Target, a VapC family toxin of a type II toxin-antitoxin system from Betaproteobacteria: MPLLDASAILAYLHGEPGWQAVEPAILDGSAYASPVNVAEVLGKLIDRGVPPDDAQASLAILDLKPLPFAAQEATETARLRAQTRSRGLSLGDRACLATARLHGMAVVTADRVWLDLADSLRLDIQCIRPDASASH

Starting nanobody (VHH), numbered sequentially rather than by an antibody scheme: EVQLVESGGGLVQPGGSLRLSCTASGMIGLVKAIGWYRQAPGNQRELAATIRFYEPPKYADSVKGRFTISRDKNTVYLQMNSLKPEDTAVYYCHLSRYVLGEGLLDYWGQGTQVTVSS

Co-folded model of the target and the binder:
Amino acid sequence: MPLLDASAILAYLHGEPGWQAVEPAILDGSAYASPVNVAEVLGKLIDRGVPPDDAQASLAILDLKPLPFAAQEATETARLRAQTRSRGLSLGDRACLATARLHGMAVVTADRVWLDLADSLRLDIQCIRPDASASH
Amino acid sequence: EVQLVESGGGLVQPGGSLRLSCTASGMIGLVKAIGWYRQAPGNQRELAATIRFYEPPKYADSVKGRFTISRDKNTVYLQMNSLKPEDTAVYYCHLSRYVLGEGLLDYWGQGTQVTVSS
């Protein structure tokens, strides 16, 4: 069951490179997201001029399955800070990874840097970005 | 690029029913509305029914009570009951979405013919 980070969700919504890799999980209803990353996506849509009600509606149509972000997720997010300090991950990035680790989920992201963390975090991480030389 | 594929049109007798479907594919994030417009011979294209998310469906006065629009994920349906000859038209699937840097854009299917004749 894939857990999408904010970058994967935004790539799908905007049609950014790699968005096709996200689509099957959206269409078959298997995609999950943390409320932390949903908030991040909504904020970025609003910053780019999408009215708040339309941003919320666009997210709701995706029917992303929510996961809790409670004390155990918050604690795990803090634990990941030491393990990811040299990589410059945001709070939202660590929240996604922590949630995936606690729930045993694969992560889907547009950020290739996360692939370097898969072994050390014991996570299944998929990057949606195709090879830069890919055909049109 | 958004692609809209309609199906379900055809020839039907007055009083009959048809169900149109439209499947959206491609870059379909940030959808504001999806629905159906129609164009009868010699007329301008006009709204038949549309869904804006988190709002009740909107219908043209001429089809209220007879047509029902519904959506299942990326597919939208138009159930057309009690069809009349004046419903004869090409029915076009319509989608509007927000595109970064472009604002709200409209997309159209190729259309499906509905003919109501005795």

The site was mostly helical, spanning target residues Tyr12 to Leu27 and Leu45 to Leu62. In the starting design, the binder's CDR1 lay against Leu13, His14, Gly15, Trp19 and Leu45 and formed a salt bridge with Asp54. CDR2 covered Ala57, Ala60 and Ile61, while CDR3 reached Leu13, Arg48, Val50, Pro51 and Asp54. All structures and binding changes here were computed by a model, and none was measured. Mutations always refer to the binder.

In trial 1, Gly26Ile + Gly29Asp made the nanobody far less likely to bind, by the model. Both CDR1 glycines had only grazed the target, Gly26 at Trp19 and Glu23, and Gly29 at Tyr12 and Leu13. The variant could not be placed reliably. A charge beside nonpolar residues or lost backbone freedom may have been responsible.

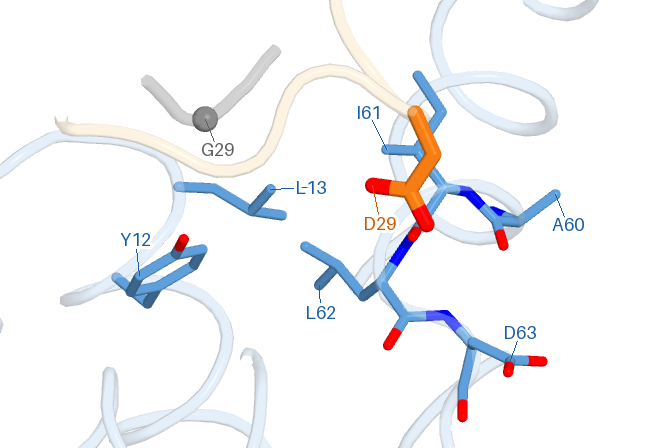
Gly29Asp, laid onto the earlier pose near target Tyr12, Leu13 and Ile61, with the old side chain gray, the new one orange and the target blue. Each close-up shows one of several predicted models, with close polar atoms joined by dashes; the text counts only contacts that most of the models share.

Trial 2, Gly26Tyr + Leu30Ile, was predicted to weaken binding. Leu30 in CDR1 had rested against the target's Leu13, His14 and Leu45. Isoleucine is just as hydrophobic but branches closer to the backbone, which may have spoiled that fit. With the pose uncertain, the tyrosine's effect could not be read.

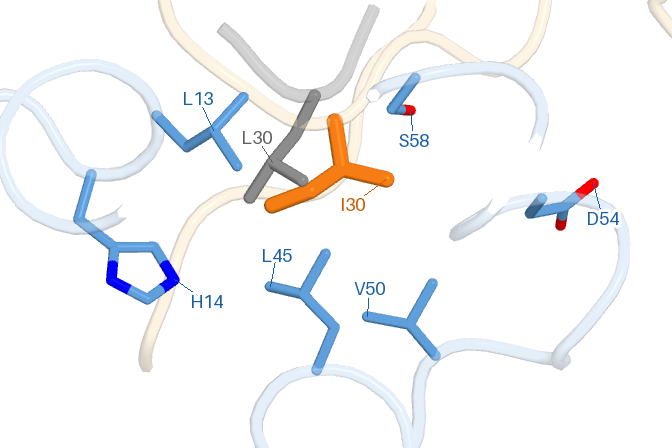
Leu30Ile near target Leu13, His14 and Leu45.

Leu30Val alone, in trial 3, was expected to hurt. Again no dependable pose emerged. As a single mutation, it suggested that hydrophobicity was not enough here, and that leucine's reach and shape mattered between the target's Leu13 and Leu45.

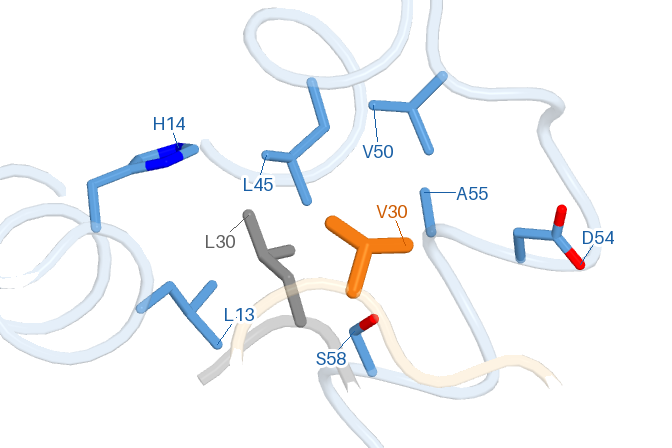
Leu30Val with target Leu13, His14, Leu45 and Val50.

Trial 4 tested Met27Val + Leu30Ile, which was predicted to destabilize the complex. Met27 in CDR1 had lain on the target's Gly15 and Trp19, and valine is shorter and stiffer. The binding mode was unresolved, so the loss could have come from either position.

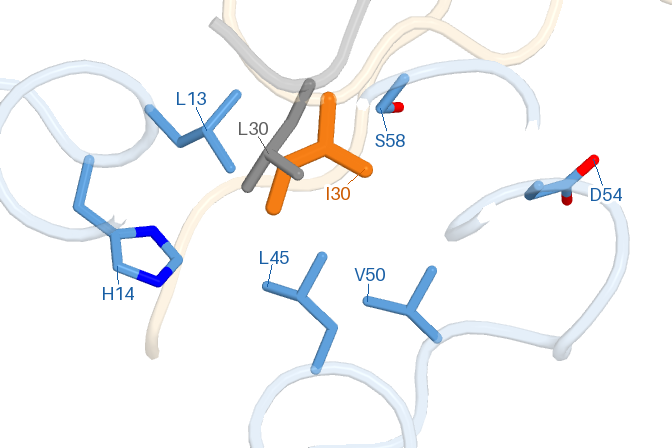
Leu30Ile beside target Leu13, Leu45 and Ser58.

With Gly29Arg + Leu30Gln in trial 5, predicted binding became much weaker. The model found no convincing arrangement. A large cation replaced the glycine near the target's Tyr12 and Leu13, and an amide replaced the leucine against Leu13 and Leu45, probably a poor match for so nonpolar a surface.

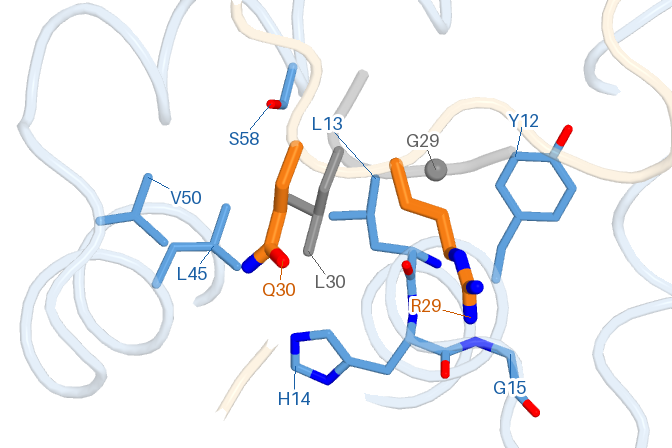
Gly29Arg + Leu30Gln among target Tyr12, Leu13, His14 and Leu45.

Ile28Thr + Leu100Ala, trial 6, was expected to hurt badly. Ile28 in CDR1 had only brushed the target's Tyr12, while Leu100 in CDR3 had leaned on Arg48. Both replacements removed hydrophobic surface, though without a trustworthy pose this explanation remained tentative.

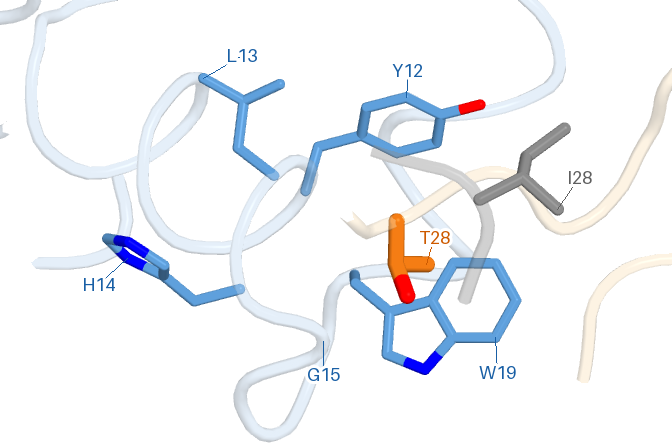
Ile28Thr near target Tyr12, Leu13 and Trp19.

In trial 7, Leu100Asp was predicted to bind more tightly. Where leucine had simply touched the target's Arg48, aspartate formed a salt bridge with it and also contacted His14. Pairing the charge was the likely benefit. Elsewhere, binder Phe53 gained contact with target Asp54, and framework Lys73 lost its hydrogen bond to the backbone of target Leu27. This variant replaced the starting sequence as the working design.

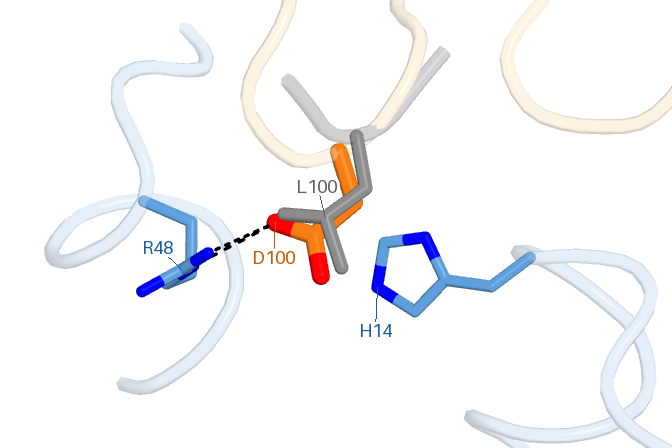
Leu100Asp with target His14 and Arg48.

Trial 8, Gly26Trp + Ile28Tyr, was predicted to stabilize the complex. Neither position had held a steady contact in the working design. Trp26 now spread over the target's Tyr12, Leu13, His14, Gly15 and Trp19, and Tyr28 met Tyr12, Leu27, Ile61 and Leu62. Binder Met27 left Gly15 and Trp19, and Phe53 left Asp54, but the nonpolar surface covered by the new rings apparently outweighed these losses. Both mutations were kept.

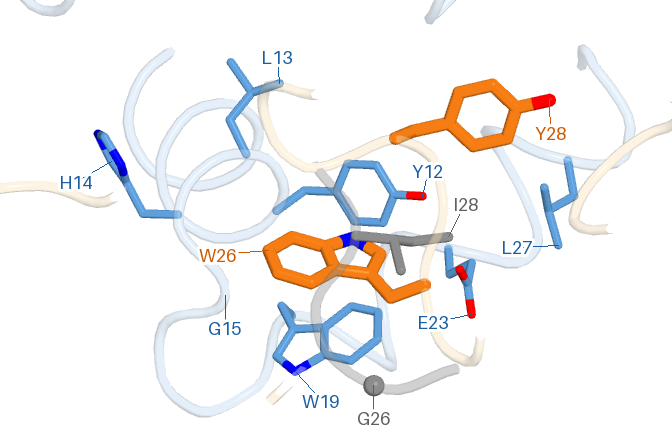
Gly26Trp + Ile28Tyr near target Tyr12, Trp19 and Leu27, with the old binder laid onto the new pose.

Val31Leu + Tyr54Pro, in trial 9, made the design far more likely to bind, by the model. Val31 in CDR1 had hardly reached the target's Ser58, whereas Leu31 hydrogen-bonded to it through its backbone and packed against Ile61. In CDR2, Pro54 kept the tyrosine's contact with target Ala57 but not Ala60. The framework also engaged, with Lys73 and Asn74 on target Leu27 and Asn74 hydrogen-bonding to Glu23, while binder Asp100 left His14. A longer side chain and a stiffer loop may have seated the nanobody better, but their shares could not be separated. Both joined the working design.

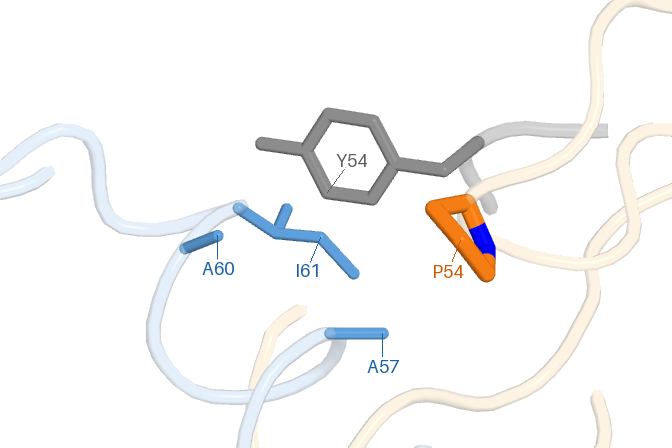
Tyr54Pro beside target Ala57, Ala60 and Ile61.

Trial 10 tried Trp26Phe + Tyr28Phe, and the model predicted much weaker binding. In the working design, Trp26 donated a hydrogen bond to the backbone of target Tyr12. Phe26, smaller and lacking the ring NH, lost that bond along with Leu13, His14 and Gly15, keeping only Tyr12 and Trp19. Phe28 retained the tyrosine's contacts and added Leu62, but binder Asn74 came away from Glu23 and Leu27. The contacts pointed mainly to position 26, without proving it.

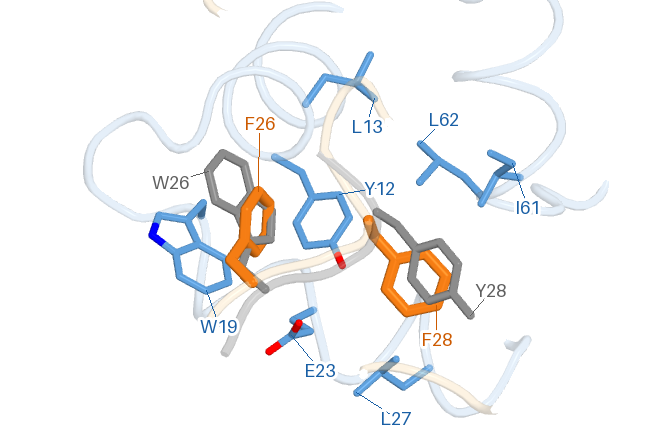
Trp26Phe + Tyr28Phe with target Tyr12, Trp19, Leu27 and Ile61.

Tyr28Phe + Leu31Gln, trial 11, was predicted to destabilize the complex greatly. This time Phe28 held only the target's Ile61, losing Tyr12 and Leu27. Gln31 preserved both the backbone bond to Ser58 and the Ile61 contact, although an amide presumably suits that hydrophobic neighbour less well. Binder Pro54 and Asn74 also lost their contacts.

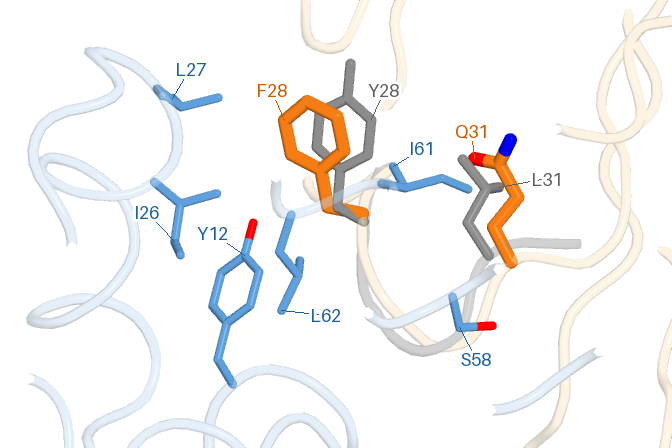
Tyr28Phe + Leu31Gln near target Tyr12, Leu27, Ser58 and Ile61.

In trial 12, Tyr28Phe + Phe53Tyr was expected to hurt severely. Local contacts explained little: Phe28 kept the tyrosine's partners and added target Leu62, and Tyr53 in CDR2 still lay on Ile61. Farther away, binder Asp100 regained His14, but Arg97 lost its hydrogen bond to the backbone of target Leu13, and Asn74 again disengaged. That last loss accompanied every Phe28 variant, hinting that the tyrosine helped set the pose.

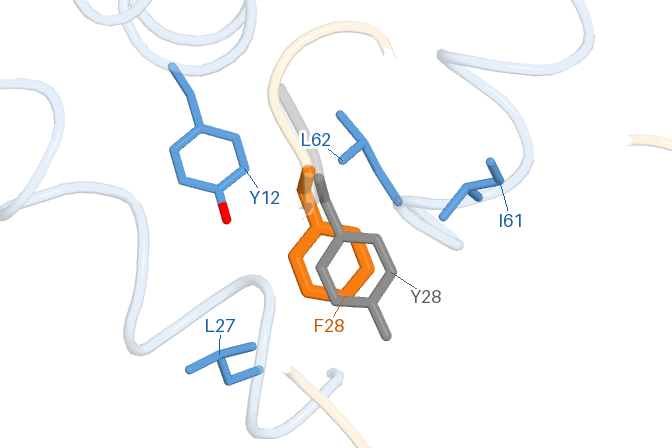
Tyr28Phe among target Tyr12, Leu27, Ile61 and Leu62.

The reversion Trp26Gly, trial 13, left the nanobody much less likely to bind in the model. Glycine merely skimmed the target's Trp19 and Glu23, giving up the tryptophan's broad packing and its bond to Tyr12. Binder Tyr28 lost target Leu27, and Asn74 lost its bond to Glu23. New contacts from binder Leu30 to Ser58 and Lys73 to Asp63, the latter a salt bridge, did not compensate. This isolated Trp26 as a major contributor in the working design.

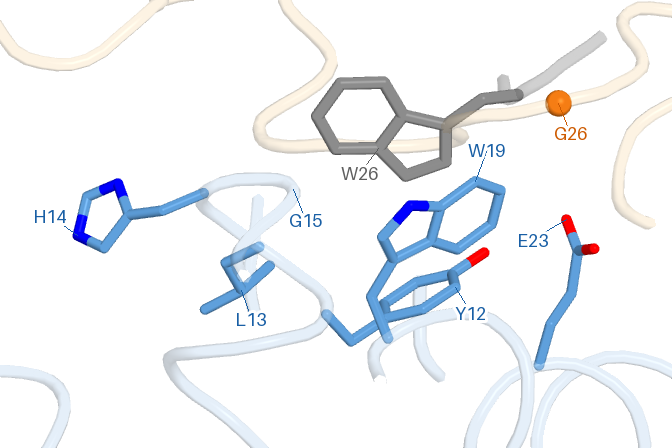
Trp26Gly with target Tyr12, Gly15, Trp19 and Glu23.

For Tyr28Leu + Phe53Leu in trial 14, the prediction was weaker binding. Leu28 touched the target's Tyr12 and Leu62 but no longer Leu27 or Ile61, while Leu53 stayed on Ile61. Binder Trp26 slipped off Leu13, and Asp100 picked up His14. The smaller side chains probably covered this hydrophobic patch less completely than the rings.

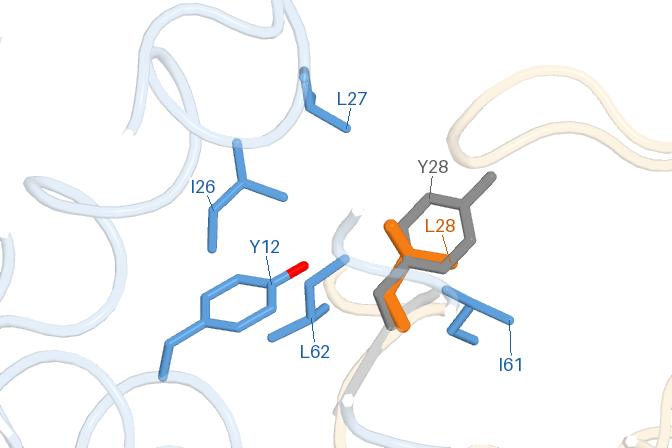
Tyr28Leu near target Tyr12, Leu27, Ile61 and Leu62.

Trial 15, Trp26Gln + Leu30Arg, was predicted to bind far more weakly. No reliable complex was obtained. Glutamine could hardly replace the indole's broad face on the target's Tyr12 to Gly15 stretch and Trp19, and arginine brought charge to where leucine had met Leu13 and Leu45. Either may have been enough.

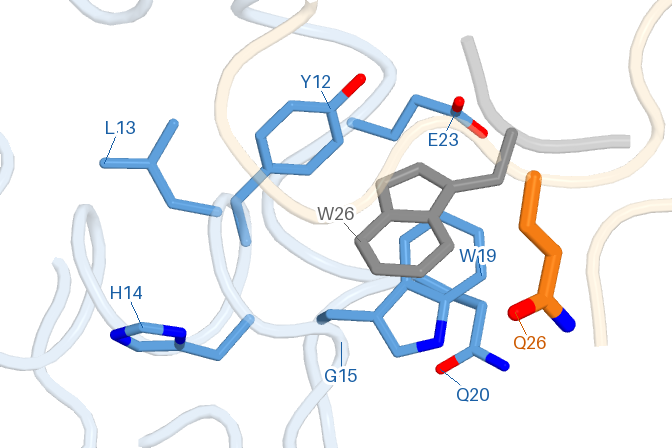
Trp26Gln, laid onto the earlier pose near target Tyr12, His14 and Trp19.

With Lys32Pro + Tyr98Leu in trial 16, the model predicted a strongly destabilized complex. Lys32 in CDR1 had formed the salt bridge with target Asp54, and Tyr98 in CDR3 had hydrogen-bonded to the same residue while covering Val50 and Pro51. The variant's placement was uncertain, but neither new side chain could supply those polar interactions, and proline may also have distorted CDR1.

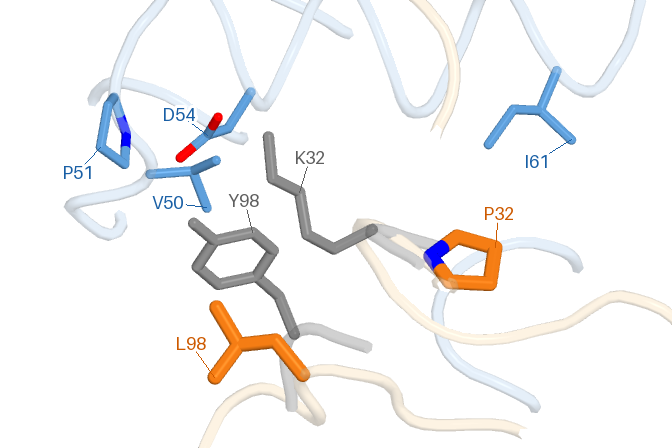
Lys32Pro + Tyr98Leu with target Val50, Pro51 and Asp54.

Lys32Arg + Tyr98Phe, in trial 17, was expected to hurt a great deal. Arg32 kept the salt bridge with target Asp54, and Phe98 kept the ring packing but lost the hydroxyl's hydrogen bond. Binder Asp100 regained His14, while Trp26 lost its packing on Tyr12, Leu13 and His14. The missing hydroxyl or the bulkier cation may have shifted the whole interface.

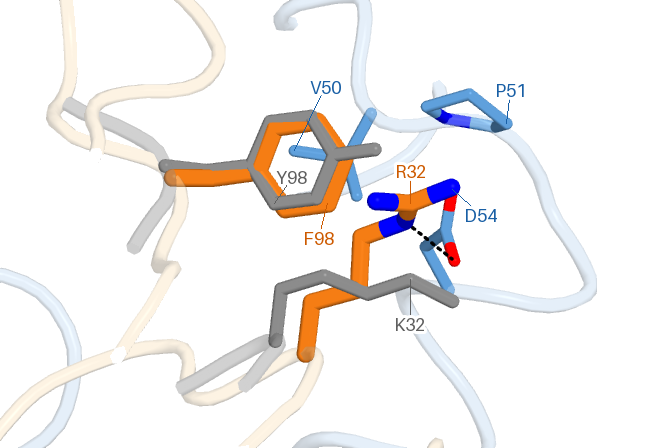
Lys32Arg + Tyr98Phe beside target Val50, Pro51 and Asp54.

The best design overall came from trial 9 and carried Gly26Trp + Ile28Tyr + Val31Leu + Tyr54Pro + Leu100Asp. It was predicted to bind far more tightly than the start, with a confidently modelled interface.

Final sequence: EVQLVESGGGLVQPGGSLRLSCTASWMYGLLKAIGWYRQAPGNQRELAATIRFPEPPKYADSVKGRFTISRDKNTVYLQMNSLKPEDTAVYYCHLSRYVDGEGLLDYWGQGTQVTVSS

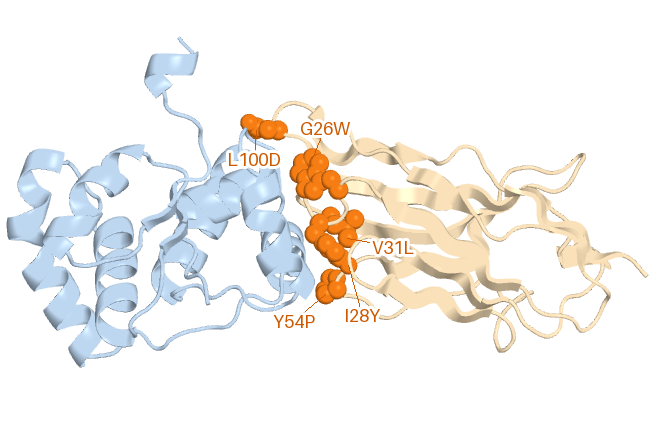
The whole final complex, with the target pale blue, the binder pale orange and the side chains that differ from the start as orange spheres.

For this target, the predictions favored broad hydrophobic coverage from CDR1, with polar partners for the charged residues. Single mutations gave the clearest evidence: tryptophan at binder position 26 for the target's Tyr12 to Gly15 stretch and Trp19, leucine at 30 for Leu13 and Leu45, and aspartate at 100 for Arg48. Paired mutations supported tyrosine at 28, leucine at 31 and phenylalanine at 53 around target Ile61, proline at 54 against Ala57, and lysine at 32 with tyrosine at 98 on Asp54. Binder Arg97, Lys73 and Asn74 added contacts but were never varied.

The predictions argued against shrinking Trp26, placing β-branched or polar residues at 30, and putting charge at 29, though the last was only tested in combination. Even swaps between tyrosine and phenylalanine at 28, 53 and 98 appeared only in variants predicted to bind much more weakly, so they could not be assumed harmless.